Scientist: The target is a phosphopantetheine attachment site from Cyclobacteriaceae, possibly one domain of a larger protein, and the binder is a nanobody.

Target sequence: MVEEITNYIHEEIDVLVNQEEELLSSGLIDSITIMKLIAHLEERYKIKVPPQDMVIENFNSVLSITEYIAQQQKK

Starting nanobody: EVQLVESGGGVVQPGGSLRLSCAASGFIFILFDLYWYRQAAGIERELIASIDVDGGTSYVDSVKGRFTISRDNSENTMYLQMNSLRAEDTGLYYCAAVIDPRFLDSDDPGLEYWGQGTLVTVSS

Modelled complex:
Amino acid sequence: MVEEITNYIHEEIDVLVNQEEELLSSGLIDSITIMKLIAHLEERYKIKVPPQDMVIENFNSVLSITEYIAQQQKK
Amino acid sequence: EVQLVESGGGVVQPGGSLRLSCAASGFIFILFDLYWYRQAAGIERELIASIDVDGGTSYVDSVKGRFTISRDNSENTMYLQMNSLRAEDTGLYYCAAVIDPRFLDSDDPGLEYWGQGTLVTVSS
């Protein structure tokens, strides 16, 4: 999971991030990229990301994203 | 831990200027259209200015040419520059953030966040 998400980000913005690196608060990812990522995660991991979950705590690092997906998959 | 925090309010003479700030934290700021509202005592909160995710702005007639809304996505902050202030501008100024509809599925409810307000007093 971490590797897949890291590779997706690398392909979209040409930046190789570690799993704890800040994505949103650093300005690395714009609105188009974050929405593409969310759509990819929804399709790949069979989850829904409701608007109230589109928050920094859930999406500001690859680690946060993997934890969020795991929580959503238990629903 | 979502927050919108207004600052920059205060007491100013007629004809003066103030700059309000609305600092956002906790939510993905770049997905939201942003708004300034004001509320004078005894009346309903009114929308005075807006700025969308693309930077498009809109103003009510009573503030056009005097107030300028802006956003700084790198600082997660919206501003309101208020010039040529009048007594009628006195009130509580609120910022609001509303998720832009382009980021919602058709079945998603809207999402909005509000600050607690900053007081602007224009006194002679």
């Amino acid at each position: 999971m971490v590797e897949e998400i890291t590779n997706y980000i690398h392909e979209e913005i040409d930046v190789l991030v570690n799993q704890e690196e800040e994505l949103l608060s650093s300005g690395l990812i714009d609105s188009i990229t974050i929405m593409k990522l969310i759509a990819h995660l929804e399709e790949r991991y069979k989850i829904k990301v409701p608007p109230q979950d589109m928050v920094i705590e859930n999406f500001n690092s690859v680690l946060s994203i993997t934890e969020y997906i795991a929580q959503q998959q238990k629903k | 831990e979502v927050q919108l925090v207004e600052s920059g309010g205060g007491v100013v003479q007629p004809g003066g200027s103030l700059r309000l700030s609305c600092a956002a934290s906790g939510f993905i700021f770049i997905l939201f259209d942003l708004y300034w509202y004001r509320q004078a005592a005894g009346i309903e909160r009114e929308l005075i200015a807006s700025i969308d995710v693309d930077g498009g702005t809109s103003y009510v007639d009573s503030v056009k040419g005097r107030f300028t809304i802006s956003r700084d996505n790198s600082e997660n902050t919206m501003y309101l520059q208020m010039n040529s202030l009048r007594a009628e501008d006195t009130g509580l100024y609120y910022c609001a953030a509303v998720i832009d509809p382009r980021f919602l599925d058709s079945d998603d409810p809207g999402l909005e966040y509000w600050g607690q307000g900053t007081l602007v007093t224009v006194s002679s």

What site does the nanobody recognise?

Colleague: A largely hydrophobic patch of helices and loops, including the target's Leu24, Met35, Pro51, Met54 and Val55, alongside polar Asp30 and Ser31. The nanobody reaches it with its CDR1 and CDR3 loops. Numbering is sequential along each chain and follows no antibody scheme. All structures and binding effects here are computed, not measured.

Scientist: Each step mutates the best design so far, beginning with G26S/I28Y in CDR1. Gly26 makes a backbone hydrogen bond with target Ile56, and Ile28 rests against target Leu24, Met54 and Val55. This pair would impair recognition. True?

Colleague: True, recognition is predicted to suffer, so the starting design stays. No reliable binding geometry emerges. Tyrosine may be too bulky for that hydrophobic spot, though serine could also disturb the backbone.

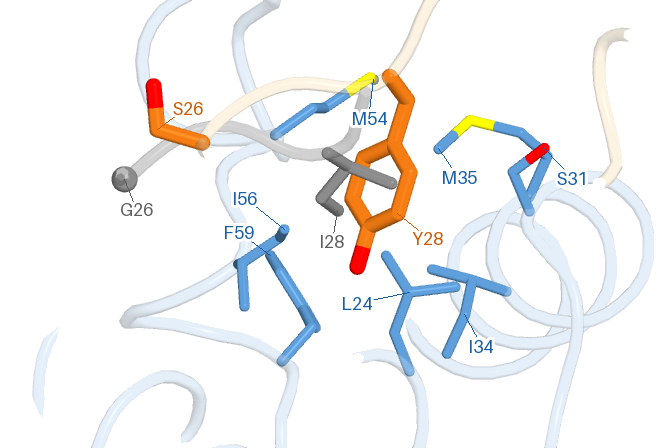
G26S/I28Y near target Leu24, Met54 and Ile56, with old side chains in gray, new ones in orange and target residues in blue. Throughout, dashed lines are the polar contacts of just the one model drawn; the text follows the consensus of the predictions, so the two can differ.

Scientist: G26M/I30A changes the same glycine, plus Ile30, which lies against target Asp30 and Ser31. Does it help or hurt?

Colleague: Neither, in the prediction, and it isn't kept. The nanobody shifts, and neither new residue holds a contact. Its Ile28 leaves target Leu24 and Val55, and its Leu31 leaves target Ser31. Its Phe27 may compensate, meeting target Leu24 and Ile34 and making a backbone hydrogen bond to Ser31.

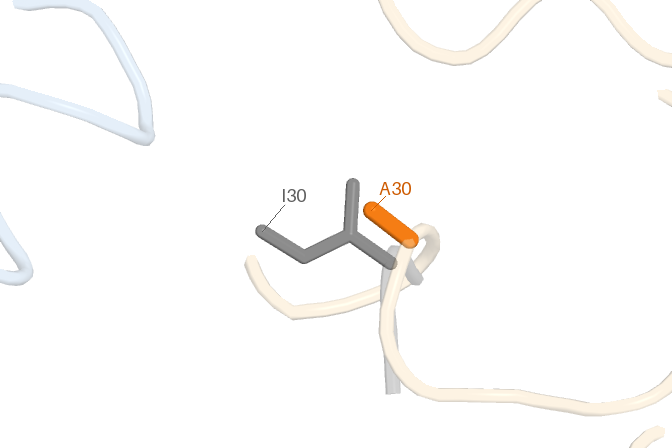
I30A, with the old binder laid onto the new pose and no target residue close enough to draw.

Scientist: F27I/I28F swaps two neighbours: Phe27, which only grazes target Val55 and Ile56, and Ile28 on its hydrophobic patch. Is binding lost?

Colleague: Yes, predicted binding declines, and the nanobody's placement becomes uncertain. The loop's composition is unchanged, so where the aromatic bulk sits seems to matter.

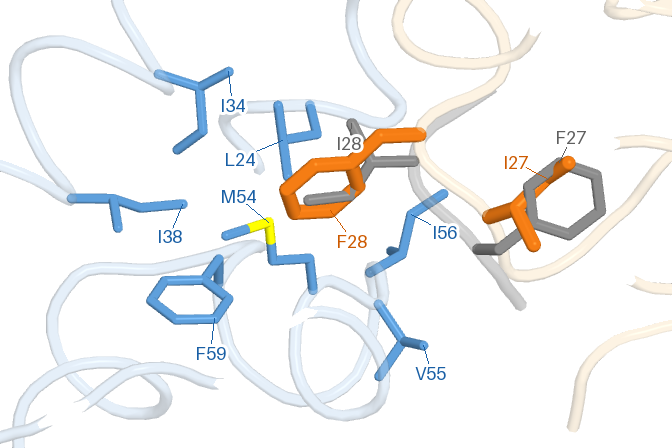
F27I/I28F beside target Leu24, Met54, Val55 and Ile56.

Scientist: F27W/I28V enlarges the lightly engaged Phe27 and shortens the well-packed Ile28. Characterise its effect on binding.

Colleague: Unfavourable: modelled binding suffers, with no dependable structure to inspect. Valine may underfill the space isoleucine occupies, or tryptophan may crowd the loop.

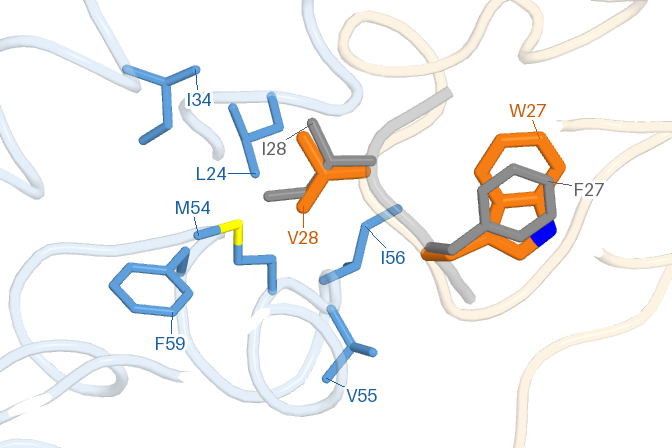
F27W/I28V with target Leu24, Met54, Val55 and Ile56.

Scientist: I30H/L31Y replaces Ile30, against target Asp30 and Ser31, and Leu31, against target Ser31, Met35 and Met54. Is it likely to strengthen binding?

Colleague: No, it is predicted to weaken it greatly. The new contacts can't be assigned, but two rigid, partly polar rings plausibly fit poorly where aliphatic side chains sat.

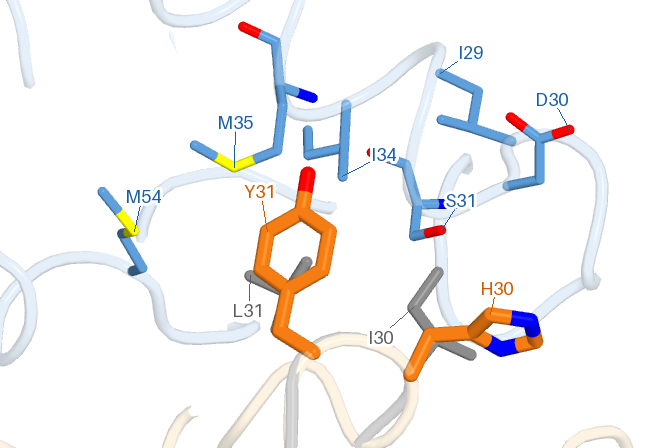
I30H/L31Y laid onto the earlier design's pose, near target Asp30, Ser31, Met35 and Met54.

Scientist: I28V/L31Q alters both CDR1 residues that lean on target Met54. Is binding tightened or loosened?

Colleague: Loosened, by the look of the prediction, which settles on no clear arrangement. Glutamine's amide may be costly to bury between methionines, and valine offers less hydrophobic surface. The starting design remains the best so far.

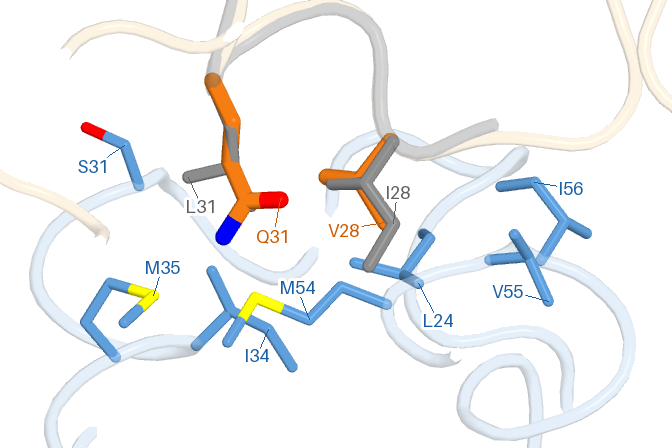
I28V/L31Q laid onto the earlier design's pose, near target Leu24, Met35 and Met54.

Scientist: In CDR3, F103M/S106P changes Phe103, which touches target Met35, and Ser106, which has no stable contact. It would impair recognition. True?

Colleague: Not true; predicted recognition improves greatly, and both mutations are carried forward. Met103 reaches target Ile38 and Met54 as well as Met35. In CDR1, Ile28 gains a backbone hydrogen bond with target Met54, and Ile30 gains one to target Ser31 and touches target Ile34, while Leu31 gives up target Ser31. Flexible methionine may settle where a ring cannot, letting CDR1 seat more closely. Proline could also contribute by stiffening CDR3.

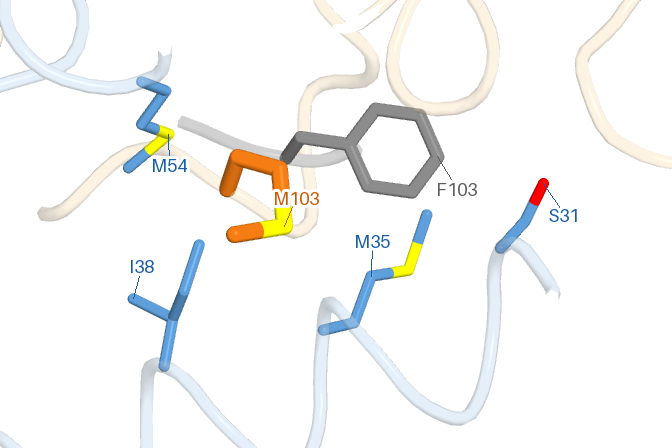
F103M among target Ser31, Met35, Ile38 and Met54.

Scientist: On that design, consider I28W/D100L. Ile28 now touches target Phe59 besides Leu24, Met54 and Val55, and CDR3's Asp100 lies against target Met35. Does this help or hurt?

Colleague: It hurts predicted binding badly and leaves no trustworthy pose. Tryptophan is probably too large for the isoleucine's niche, although the leucine may share the blame.

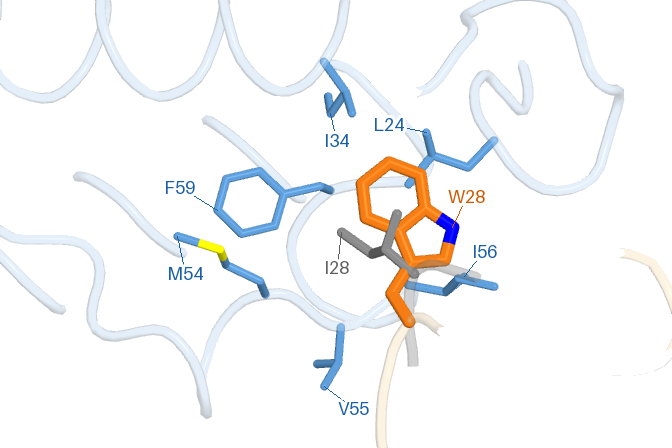
I28W beside target Leu24, Met54, Val55 and Phe59.

Scientist: L104I/D108N changes two CDR3 residues touching target Pro51, and Asp108 also forms a salt bridge with target Lys48. Is binding lost?

Colleague: Yes, computed binding declines. Ile104 makes no lasting contact, while Asn108 touches target Pro50 and Pro51 but lacks the charge for a salt bridge. Either loss could account for the drop.

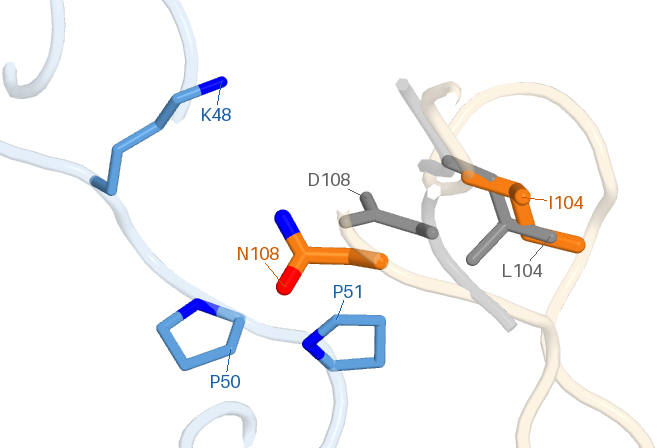
L104I/D108N near target Lys48, Pro50 and Pro51.

Scientist: Val53 in CDR2 and Asp100 in CDR3 both touch target Met35. Characterise the effect of V53I/D100S.

Colleague: Neutral: predicted binding is about the same, and the pair isn't adopted. Ile53 keeps the contact and Ser100 loses it. Both changes may be minor, or they may offset each other.

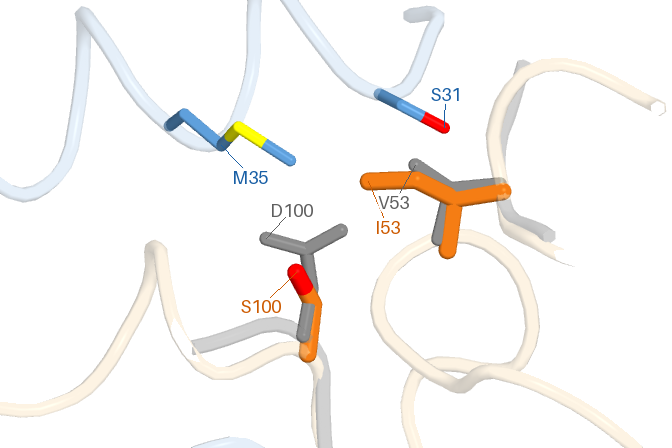
V53I/D100S near target Ser31 and Met35.

Scientist: I30S/R102F replaces Ile30, which covers target Asp30, Ser31 and Ile34, and CDR3's Arg102, which lies against target Met35. Is it likely to strengthen binding?

Colleague: No, binding is expected to be much weaker, and no credible complex emerges. Small, polar serine probably sacrifices isoleucine's packing, but its effect can't be separated from the phenylalanine's.

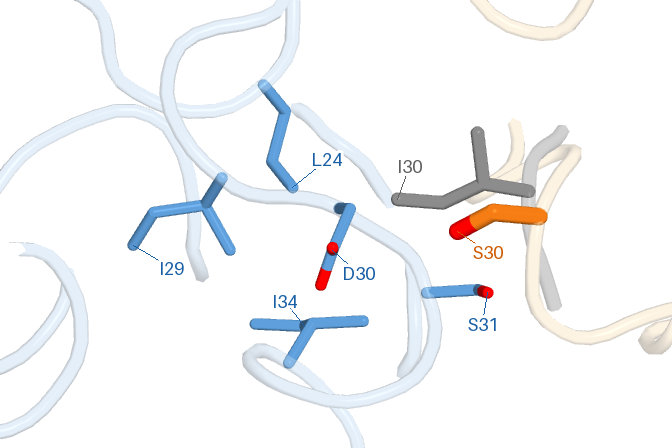
I30S beside target Asp30, Ser31 and Ile34.

Scientist: I28F/D105S changes Ile28 in its hydrophobic niche and CDR3's Asp105, another salt-bridge partner of target Lys48. Is binding tightened or loosened?

Colleague: Loosened considerably, going by the prediction, with the contacts unresolved. Another aromatic residue at binder position 28 accompanies a decline, which suggests crowding, though a charge is removed too.

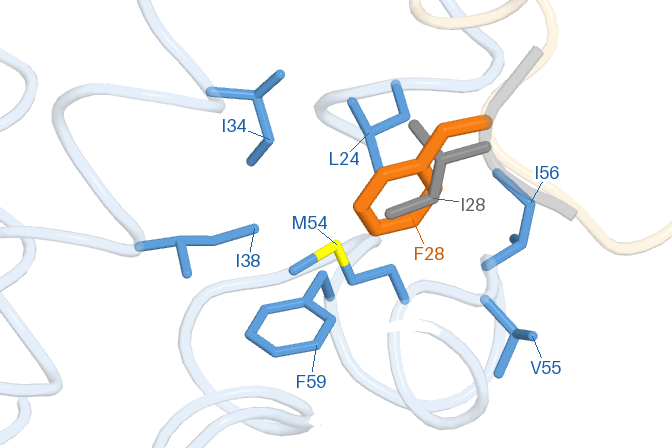
I28F among target Leu24, Met54, Val55 and Phe59.

Scientist: D100S/M103F replaces Asp100, on target Met35, and Met103, which spans target Met35, Ile38 and Met54. It would impair recognition. True?

Colleague: True, modelled recognition is impaired. Ser100 disengages, and Phe103 touches only target Ser31 and Met35. CDR1 loses its two added hydrogen bonds and Ile30's contact with target Ile34, while Leu31 returns to target Ser31. This reversal occurs with Pro106 still present, and wasn't seen with the earlier D100S, so Met103 probably underlies the closer fit.

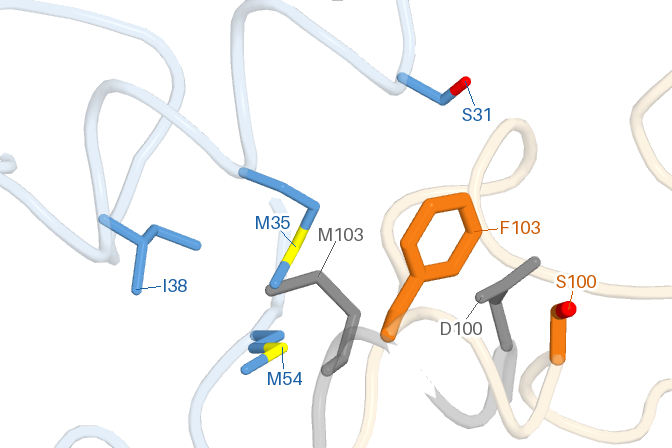
D100S/M103F with target Ser31, Met35, Ile38 and Met54.

Scientist: I28V/D100G trims Ile28, in its niche, and removes the Asp100 side chain beside target Met35. Does it help or hurt?

Colleague: It hurts, and the predicted loss is large. Val28 keeps its backbone bond and touches target Leu24, Met54 and Val55, but falls short of Phe59. Gly100 holds no contact, binder Ile30 loses its hydrogen bond to target Ser31, and binder Ile99 leaves target Pro51. An underfilled niche and a floppier CDR3 may both contribute.

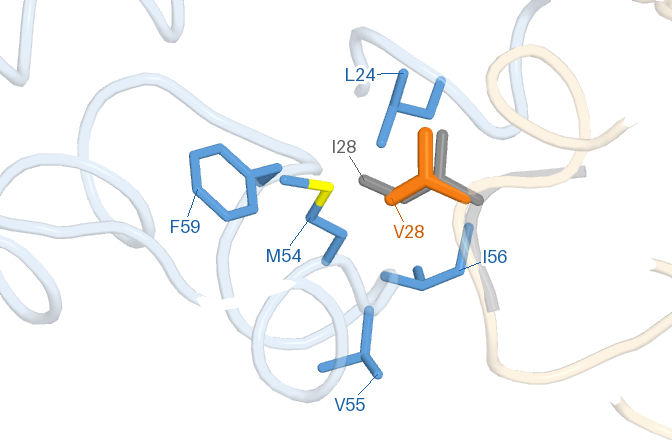
I28V beside target Leu24, Met54, Val55 and Phe59.

Scientist: V53S/D108V changes Val53, on target Met35, and Asp108, which pairs with target Lys48 and touches Pro51. Is binding lost?

Colleague: Yes, predicted binding declines sharply. Val108 still meets target Pro51 but cannot form the salt bridge, and Ser53 merely brushes target Ser31 and Met35. Binder Ile30 also loses its hydrogen bond. The likely cost is some mix of lost charge pairing and lost hydrophobic cover.

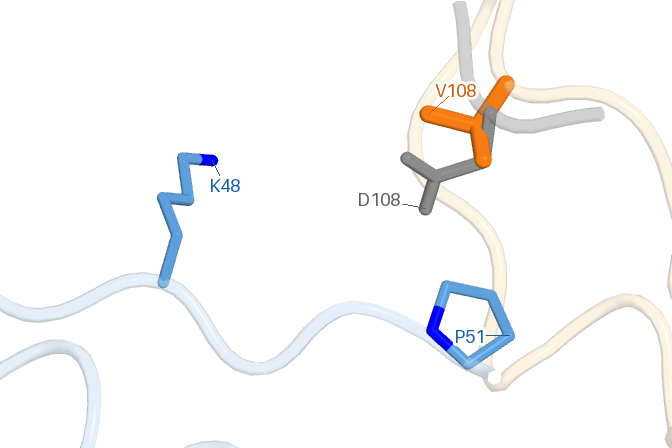
D108V near target Lys48 and Pro51.

Scientist: I30W/D100N enlarges Ile30, against target Asp30, Ser31 and Ile34, and neutralises Asp100, beside target Met35. Is it likely to strengthen binding?

Colleague: No, the prediction is far weaker binding, without a reliable pose. Tryptophan may clash at the start of the target's helix, and asparagine's part is unknown. The F103M/S106P design is still the best so far.

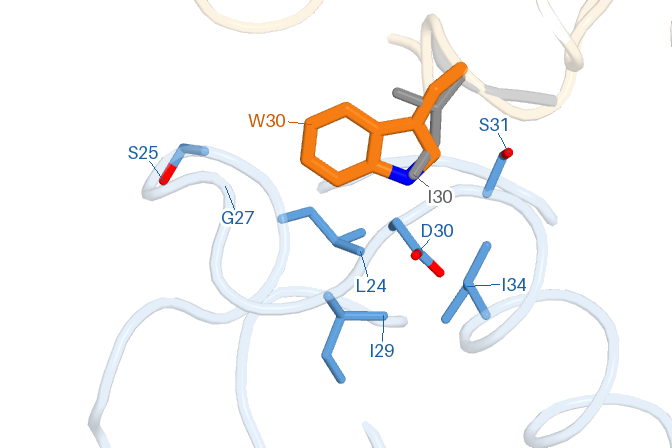
I30W near target Ile29, Asp30, Ser31 and Ile34.

Scientist: V53I/D107E adds a carbon each to Val53, on target Met35, and CDR3's Asp107, which has no regular partner on the target. Is binding tightened or loosened?

Colleague: Tightened, by the look of the prediction, and both mutations are kept. Ile53 still touches target Met35, and Glu107 remains unengaged, so the contacts don't explain the gain. Isoleucine might cover the methionine more fully.

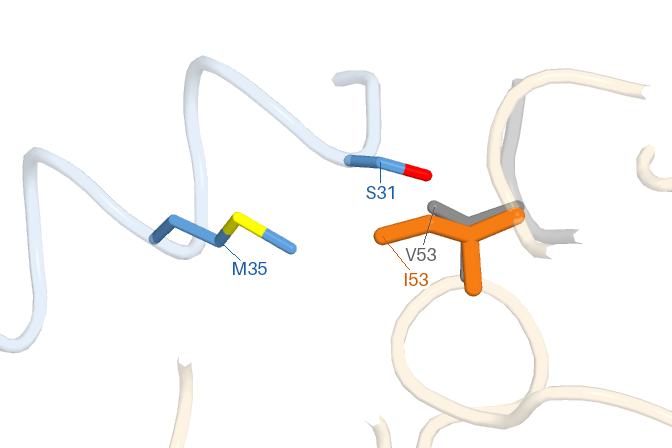
V53I beside target Ser31 and Met35.

Scientist: D105G/P109E replaces Asp105, salt-bridged to target Lys48, and Pro109, which skims target Pro51. Is binding... impaired by this pair, true or not?

Colleague: Not true; predicted recognition improves, making this the best design so far. Gly105 scarcely reaches target Lys48, and Glu109 has no consistent contact. Nothing in those contacts accounts for the result. Perhaps CDR3 relaxes, while its Asp108 still pairs with the lysine.

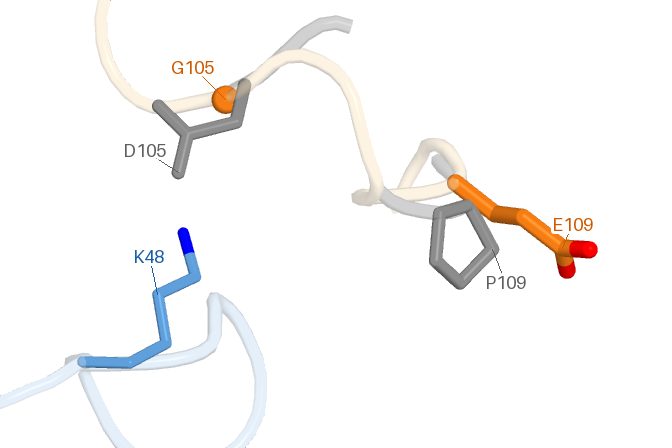
D105G/P109E near target Lys48.

Scientist: F27Y/I28F changes Phe27, lightly touching target Met54, Val55 and Ile56, and Ile28, nestled among target Leu24, Met54, Val55 and Phe59. It would impair recognition. True?

Colleague: True, and severely so in the prediction, which offers no convincing placement. The added hydroxyl isn't tested alone, but all three variants carrying Phe28 fare worse, suggesting that the ring doesn't fit.

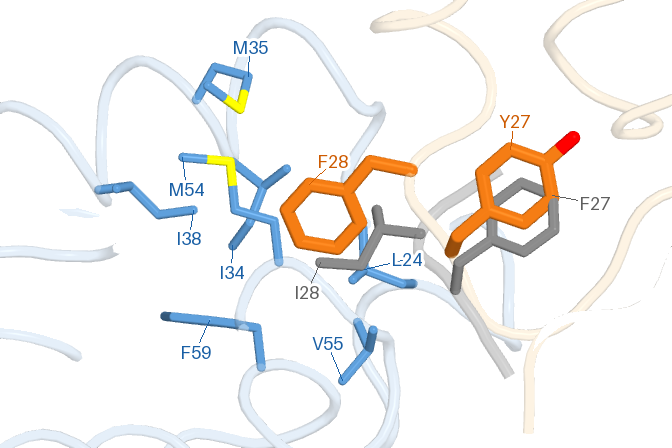
F27Y/I28F among target Leu24, Met54, Val55 and Phe59.

Scientist: Which design is best overall?

Colleague: The one carrying V53I/F103M/D105G/S106P/D107E/P109E. It is predicted to bind far better than the start, with a confidently modelled interface.

Final sequence: EVQLVESGGGVVQPGGSLRLSCAASGFIFILFDLYWYRQAAGIERELIASIDIDGGTSYVDSVKGRFTISRDNSENTMYLQMNSLRAEDTGLYYCAAVIDPRMLGPEDEGLEYWGQGTLVTVSS

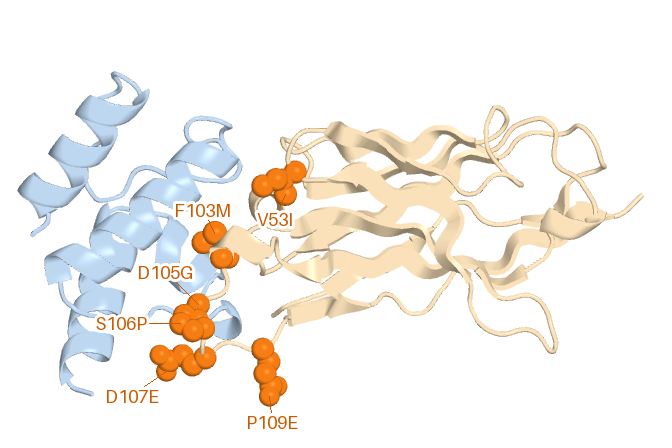
The final complex, with the target in pale blue, the binder in pale orange and side chains that differ from the start as orange spheres.

Scientist: So what does this target want from a binder?

Colleague: The predictions favour medium-sized aliphatic side chains in CDR1: Ile28 against target Leu24, Met54, Val55 and Phe59, Ile30 against target Asp30, Ser31 and Ile34, and Leu31 against target Ile34, Met35 and Met54. Backbone hydrogen bonds tie binder Gly26, Ile28 and Ile30 to target Ile56, Met54 and Ser31, respectively.

They also favour flexible methionine at binder position 103, with Ile53, Asp100 and Arg102 helping to surround target Met35. The binder's Ile99, Leu104 and Leu111 give target Pro51 hydrophobic cover, and its Asp108 supplies a negative charge for target Lys48. The second salt bridge, from binder position 105, appears dispensable.

Because the mutations come in pairs, individual blame is an inference. Still, the predictions argue against rings or the shorter valine at binder position 28, rings at 30, 31 or 103, polar replacements for Ile30, Leu31 or the aliphatic residue at 53, and removing the charge at 108.